# Nanobody mutations against a DUF3368 domain protein

The target was a DUF3368 domain-containing protein from Thermoanaerobacteraceae.

Target sequence: MRKVVANSTPLIILSNINKIKILEQLYGTIYVPFGVFEEVNFAGDFKNYDFIKIVNIKNKEAKQFFPVSLHKGEIEVMILAKEINADLCIIDDYLARKHAKNLGLTVTGTLGVLIKSTENCTMKS

Starting nanobody, numbered sequentially like the target: QVQLQESGGGLVQAGGSLRLSCAASGHDGIFLTMGWFRQAPGKEREFVGAITGIGGSTSYADSVKDRFTISRDNAKNTVYLEMNNLKPEDTAVYYCAASDIQTAKLGSLGLYDYWGQGTQVTVSS

A model of the two together, with the target as the first chain:
């Protein structure tokens, strides 16, 4: 079972182009930390999908070890990813991706998700 | 240590109203889901209703829909159950429950990690 954590920007972009459901098709359940919503004041309709679980992180003390240049939502994505041993983080911001990779996390962006969805249609070659 | 404390239970005549409260202490931040379950003697604990932290969405069991209203006050970390038009079959111990997860389906016992000790509601004919 794949464990995938997503930041707000990928969810917003996929929702805006009516492609949010490809996340379920590719990955099953998508975990989203609460701090993502605090950062962007976002209440979009994706919270109504069964495959999206919004979660409070448990290790709130870990936030103090992250650079101040990262937003709270991005920090919580990385903390949650470590807590659940996530297989993938979906993050678009350059600095956040760089930090996630330095932590040993596997990262993709919105474009990578879209590319993966088209490759699945042709992967049987 | 997280503690949930219910109050407001008691004896009421059929057709009457009660307001239950559940105050949470020891939690850092808000619960993403708070809800109410009930258990009558000799029966399994059943879902009554719940409210989400993001969006304030509510869900109710069919047996109480249109009669019960759930609300929450995040500043007080408190959830309320307003019960109107009470019936003898509403007689039960009412339990407050809370979760660090928000998802579209709120009625599963397994969603909730934190429970109160319960408050008795008795509805007489």
């Amino acid at each position: 079972m794949r464990k995938v954590v997503a930041n707000s920007t990928p969810l917003i972009i996929l929702s805006n182009i009516n492609k949010i459901k490809i996340l379920e098709q590719l990955y099953g359940t998508i975990y989203v930390p609460f701090g993502v919503f605090e950062e962007v004041n976002f209440a979009g309709d994706f919270k109504n999908y069964d495959f999206i679980k919004i979660v409070n992180i448990k290790n709130k003390e870990a936030k103090q070890f992250f650079p101040v240049s990262l937003h709270k939502g991005e920090i919580e994505v990385m903390i949650l990813a470590k807590e659940i041993n996530a297989d993938l983080c979906i993050i678009d911001d350059y600095l956040a991706r760089k930090h996630a990779k330095n932590l040993g996390l596997t990262v993709t962006g919105t474009l990578g998700v879209l590319i993966k969805s088209t490759e699945n249609c042709t992967m049987k070659s | 240590q997280v503690q949930l404390q219910e109050s407001g239970g008691g004896l009421v005549q059929a057709g009457g109203s009660l307001r239950l409260s559940c105050a949470a202490s020891g939690h850092d931040g808000i619960f993403l889901t708070m809800g109410w379950f009930r258990q009558a003697p000799g029966k399994e604990r059943e879902f009554v209703g719940a409210i989400t932290g993001i969006g304030g969405s509510t869900s109710y069991a069919d047996s109480v829909k249109d009669r019960f209203t759930i609300s929450r006050d995040n500043a007080k970390n408190t959830v309320y159950l307003e019960m109107n038009n009470l019936k003898p079959e509403d007689t039960a111990v009412y339990y407050c429950a809370a979760s660090d997860i928000q998802t579209a389906k709120l009625g599963s016992l397994g969603l909730y990690d934190y429970w109160g000790q319960g408050t008795q509601v008795t509805v007489s004919s």

Every structure and outcome here is a computational prediction, untested by experiment.

Step 1. As a result of p.Lys105Thr, predicted affinity increased. In the binder's CDR3 loop, lysine had formed a salt bridge with target Asp50. Threonine hydrogen-bonded to that aspartate instead, through both side chain and backbone. Its neighbors joined in: binder Ala104 gained a backbone hydrogen bond to Asp50 and contact with target Tyr49, while binder Ile101 reached target Val55. The shorter side chain probably let the loop settle closer. This design became the template, the basis for further mutation and comparison.

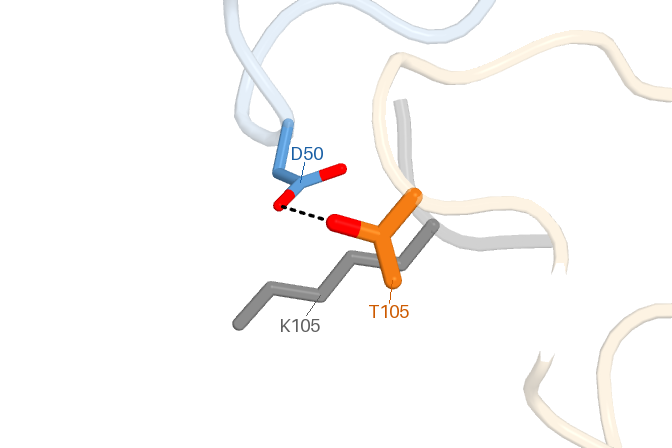
Here is p.Lys105Thr beside target Asp50, with the old side chain gray, the new one orange and target residues blue. Throughout, dashed lines are the polar contacts of just the one model drawn; only those that persist from model to model count as bonds in the text.

Step 2. For p.Leu32Val, predicted binding was far lower. This CDR1 leucine had rested against target Phe34, Ile54, Val55 and Asn56. Valine, one carbon shorter, no longer reached Ile54 or Val55. Binder residue 54 also lost touch with target Ile54, and the CDR3 backbone bonds to Asp50 disappeared. Leucine's reach apparently helped seat the whole interface, and we kept it.

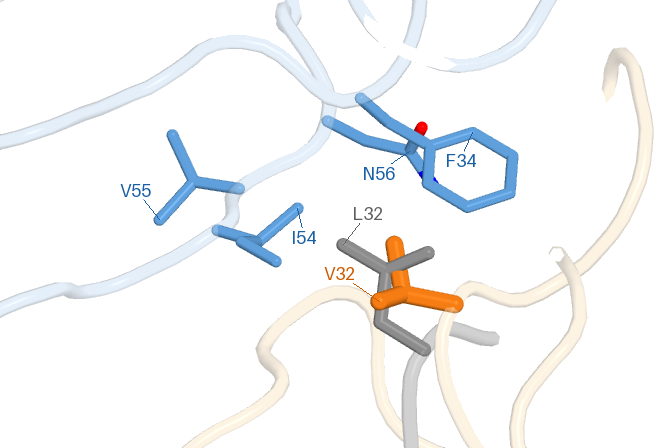
The view shows p.Leu32Val with target Phe34, Ile54, Val55 and Asn56.

Step 3. The modelled grip of the p.Thr105Asp variant loosened. Aspartate made no lasting contact with the target, and the gains that binder Ile101 and Ala104 had made in step 1 were undone. Think about the charges: a carboxylate facing target Asp50 would be repelled, and would have no hydrogen to donate. The template stood.

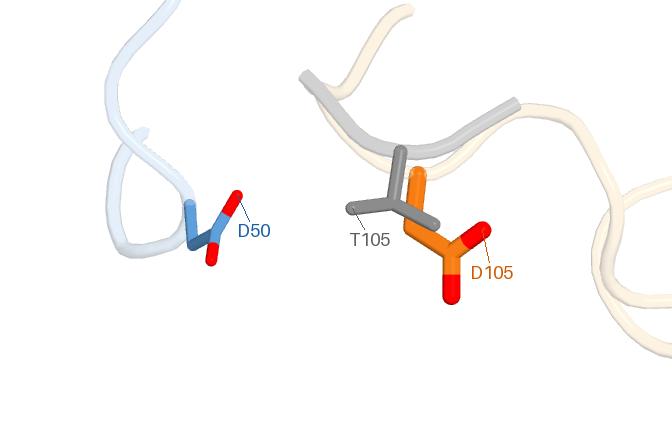
Target Asp50 appears next to p.Thr105Asp.

Step 4. Following p.Thr105Val, predicted binding was reduced. Valine has nearly the shape of threonine, with a methyl in place of the hydroxyl, yet it held no stable contact with the target. Binder Ala104 lost its bond to target Asp50, and binder Ile101 left target Val55. Shape alone seemed insufficient, so the hydroxyl probably mattered. Threonine stayed.

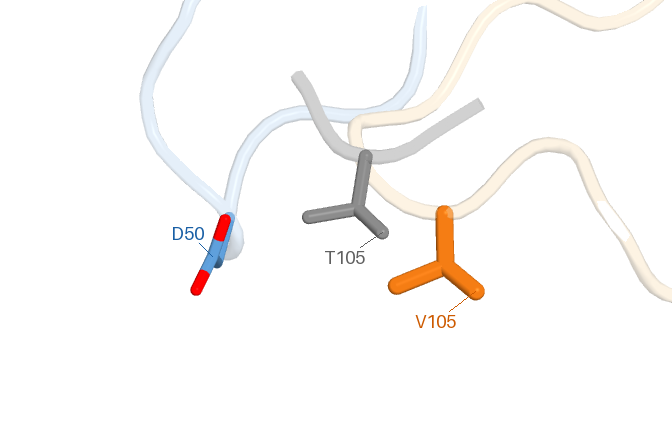
This is p.Thr105Val alongside target Asp50.

Step 5. With p.Gly29Arg, computed affinity held about level. The CDR1 glycine had only grazed target Lys60. Arginine leaned against that lysine and formed a salt bridge with target Glu76, but also brought its positive charge close to both Lys60 and Lys63. Attraction and repulsion may have cancelled, and the mutation was not retained.

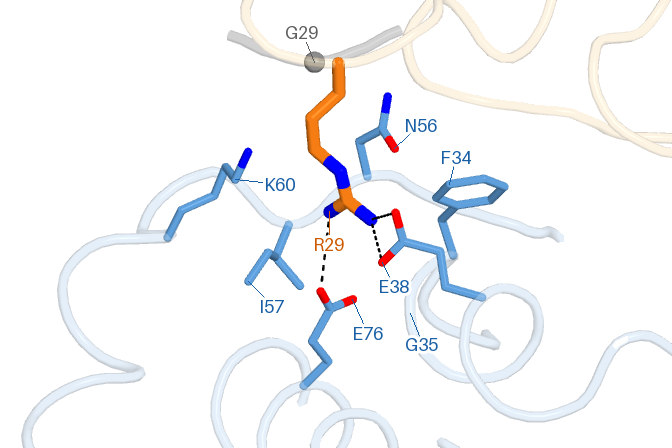
Target residues around p.Gly29Arg include Phe34, Asn56, Lys60 and Glu76.

Step 6. For p.Thr105Asn, binding was predicted to be lower. Asparagine can donate hydrogen bonds, but here it merely brushed target Asp50. Again binder Ala104 lost its bond to Asp50, and binder Ile101 its contact with target Val55. Polarity alone did not seem to suffice either: the donor probably had to sit where threonine put it. The template was unchanged.

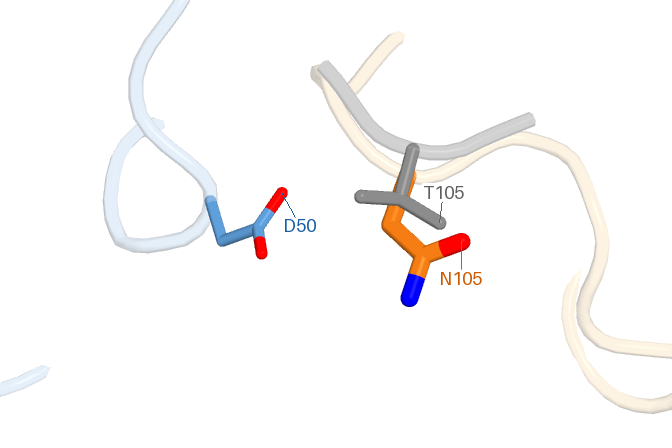
The close-up places p.Thr105Asn near target Asp50.

Step 7. The predicted grip of the p.Asp100Thr variant loosened sharply. This CDR3 aspartate had nestled against target Asn56, hydrogen-bonding through its side chain and also backbone to backbone. Threonine kept only glancing contact with target Ile54, Val55 and Asn56, and binder Ile30 came away from target Phe34. The carboxylate, a good acceptor for an asparagine amide, likely pinned the backbone in place too. Aspartate remained.

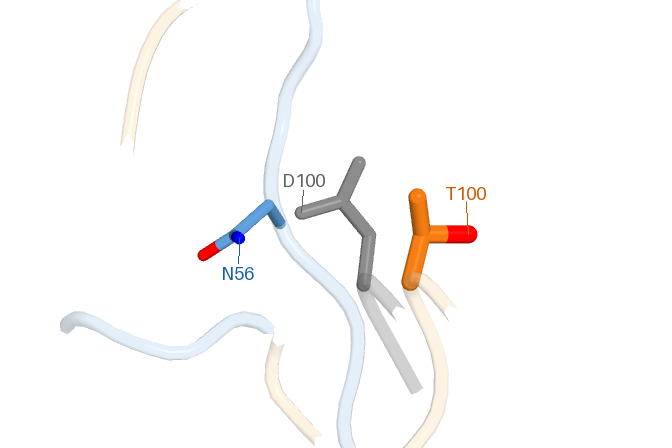
Here p.Asp100Thr is drawn with target Asn56.

Step 8. Following p.Asp28Glu, modelled binding was essentially unaltered. Both residues reached from CDR1 to target Lys60 through a backbone hydrogen bond, so an extra methylene in the side chain presumably had little to change. We stayed with the template.

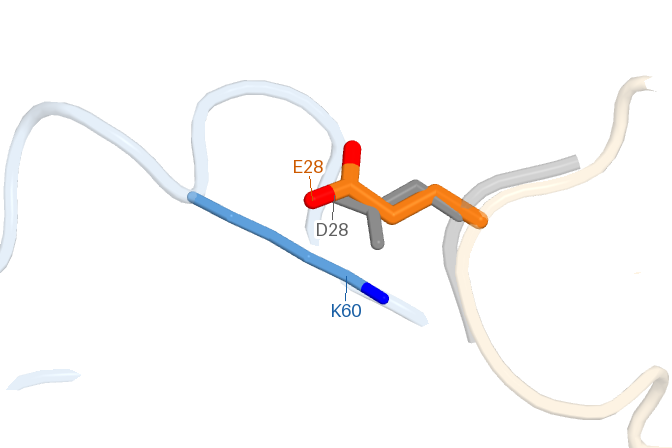
Target Lys60 is shown beside p.Asp28Glu.

Step 9. As a result of p.Ile54Val, predicted affinity rose. This is the binder's own residue 54, in CDR2, which had lain against target Phe34, Phe37 and Ile54. Valine preserved that hydrophobic packing and added contact with target Lys47. A slightly smaller branched side chain may have fitted the patch more comfortably. This became the new template.

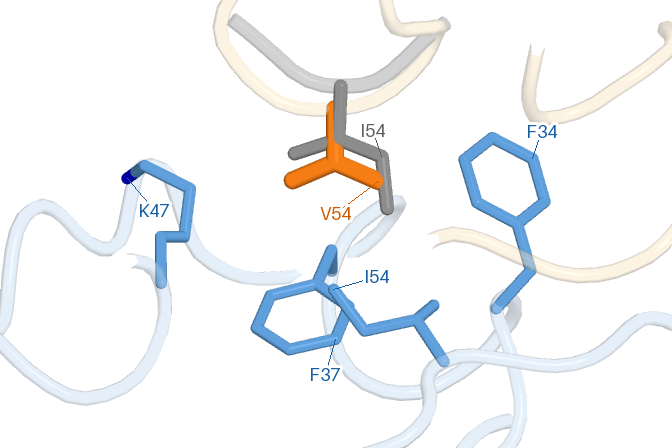
The binder's p.Ile54Val appears among target Phe34, Phe37, Lys47 and Ile54.

Step 10. For p.Ile101Leu, computed binding was lower. Leucine touched target Val55 just as the CDR3 isoleucine had, so the contacts did not explain the drop. One possibility is that branching at the beta carbon, which leucine lacks, favors an extended backbone beside the target's strand. Isoleucine was kept.

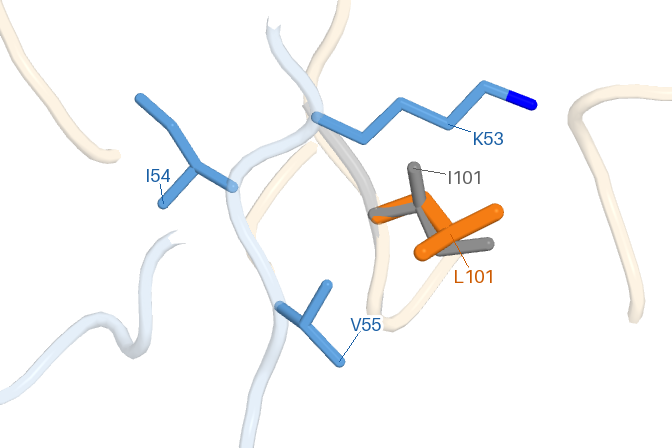
This view shows p.Ile101Leu with target Lys53, Ile54 and Val55.

Step 11. The expected grip of the p.Ile101Tyr variant slackened. The large aromatic ring found no new partner, and the contact was still with target Val55. Again the contacts offered no cause, although tyrosine also lacks a beta branch. The template stood.

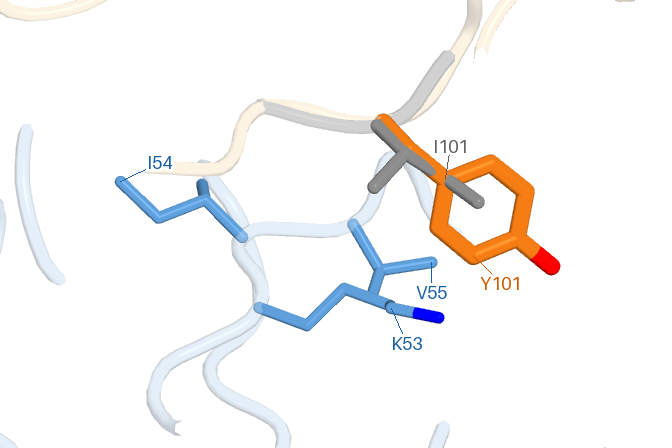
Target Lys53, Ile54 and Val55 are drawn near p.Ile101Tyr.

Step 12. Following p.His27Asn, predicted binding was much the same. The CDR1 histidine had only skimmed target Asn56, and asparagine made no persistent contact, while binder Asp28 came to rest against target Lys60. Position 27 seemed peripheral, and the mutation was set aside.

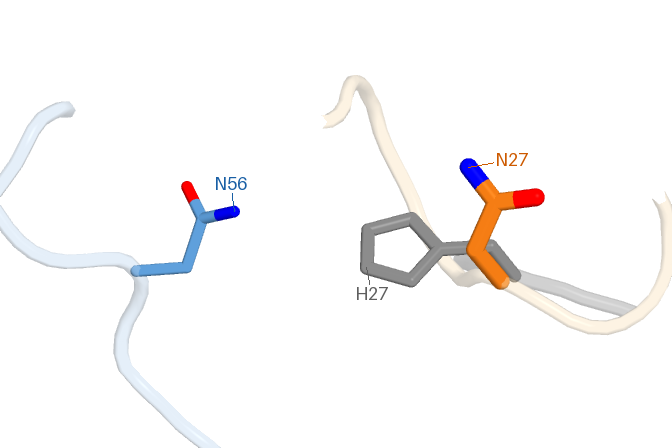
Here is p.His27Asn with target Asn56.

Step 13. As a result of p.Gln102Leu, modelled affinity decreased. Leucine kept this CDR3 position's packing and backbone pairing with target Ile54 and added contact with target Lys47, to which binder Ala104 now made a backbone bond. But look at the losses: binder Ile30 left target Phe34, binder Val54 left target Ile54, and binder Ile101 left target Val55. The branched side chain may have shifted the binder at the expense of its hydrophobic contacts. Glutamine stayed.

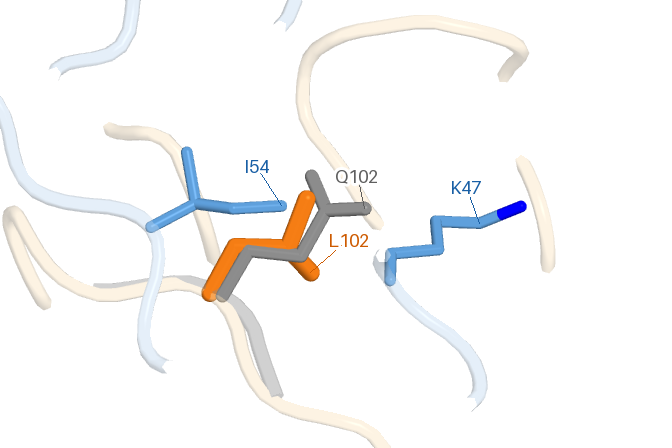
The close-up shows p.Gln102Leu with target Lys47 and Ile54.

Step 14. For p.Gly53Ala, predicted binding was higher. The CDR2 glycine had made no consistent contact, and alanine only just reached target Phe34. So faint a touch hardly explained the gain. Alanine restricts the backbone more than glycine does, and may have steadied the loop carrying binder Val54. We carried this forward as the template.

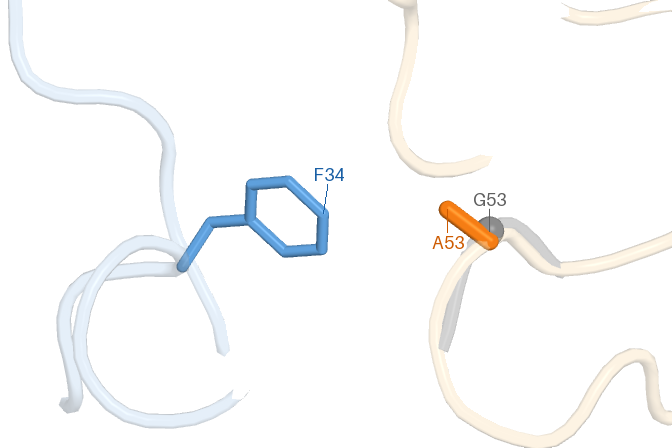
Target Phe34 appears beside p.Gly53Ala.

Step 15. The computed grip of the p.Ile101Val variant neither tightened nor loosened appreciably. Valine maintained the contact with target Val55. Like isoleucine, and unlike leucine or tyrosine, it is beta-branched, which fitted the idea that branching mattered more here than size. The template kept its isoleucine.

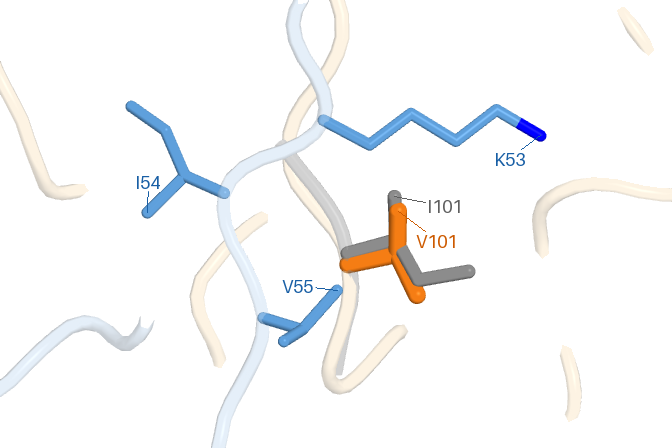
This is p.Ile101Val near target Lys53, Ile54 and Val55.

Step 16. Following p.Ser57Thr, predicted binding was about unchanged. The CDR2 serine had made only marginal contact with target Lys47, and threonine made none that lasted. There was apparently little to lose at this edge of the interface, and serine was retained.

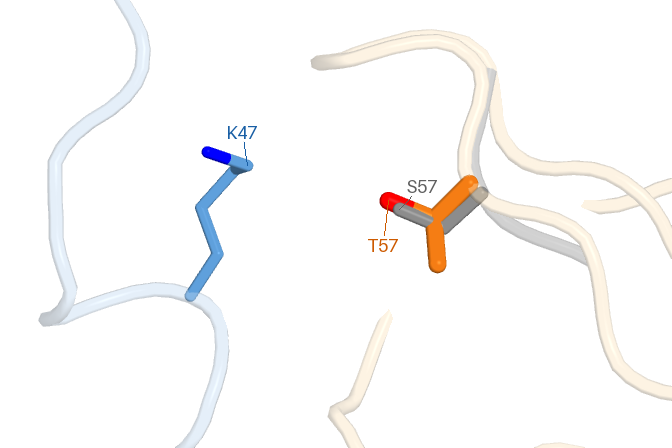
Here p.Ser57Thr is shown with target Lys47.

The best design overall was therefore the template from step 14, p.Gly53Ala/p.Ile54Val/p.Lys105Thr. It was predicted to bind far better than the starting nanobody, with a confidently modelled interface.

Final sequence: QVQLQESGGGLVQAGGSLRLSCAASGHDGIFLTMGWFRQAPGKEREFVGAITAVGGSTSYADSVKDRFTISRDNAKNTVYLEMNNLKPEDTAVYYCAASDIQTATLGSLGLYDYWGQGTQVTVSS

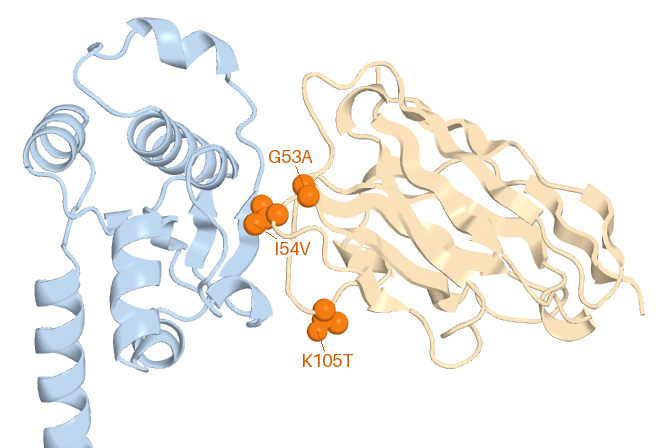
The whole final complex has the target in pale blue, the binder in pale orange and the side chains that differ from the start as orange spheres.

So what did this target want? First, the predictions favored well-fitted aliphatic side chains over the hydrophobic patch formed by its Phe34, Phe37, Ile54 and Val55. On the binder, that meant a full-length leucine at 32 and valine rather than isoleucine at 54, with Ile30 also covering target Phe34. Alanine was preferred to glycine at 53.

Second, they favored a CDR3 running along the target's strand and secured at both ends. Binder Asp100 held target Asn56, while binder Thr105, helped by the backbone of Ala104, held target Asp50. Between them, position 101 suited a beta-branched isoleucine or valine, Gln102 paired its backbone with target Ile54, and Thr103 lay against target Lys53.

The predictions argued most strongly against shortening binder Leu32 to valine or exchanging Asp100 for threonine. They also disfavored leucine or tyrosine at 101, leucine at 102, and lysine, aspartate, valine or asparagine at 105. The mutations tried at binder positions 27, 28, 29 and 57 made little difference. A salt bridge or an added contact was no guarantee of better predicted binding: the favored changes were small side chains that fitted while leaving the central contacts intact.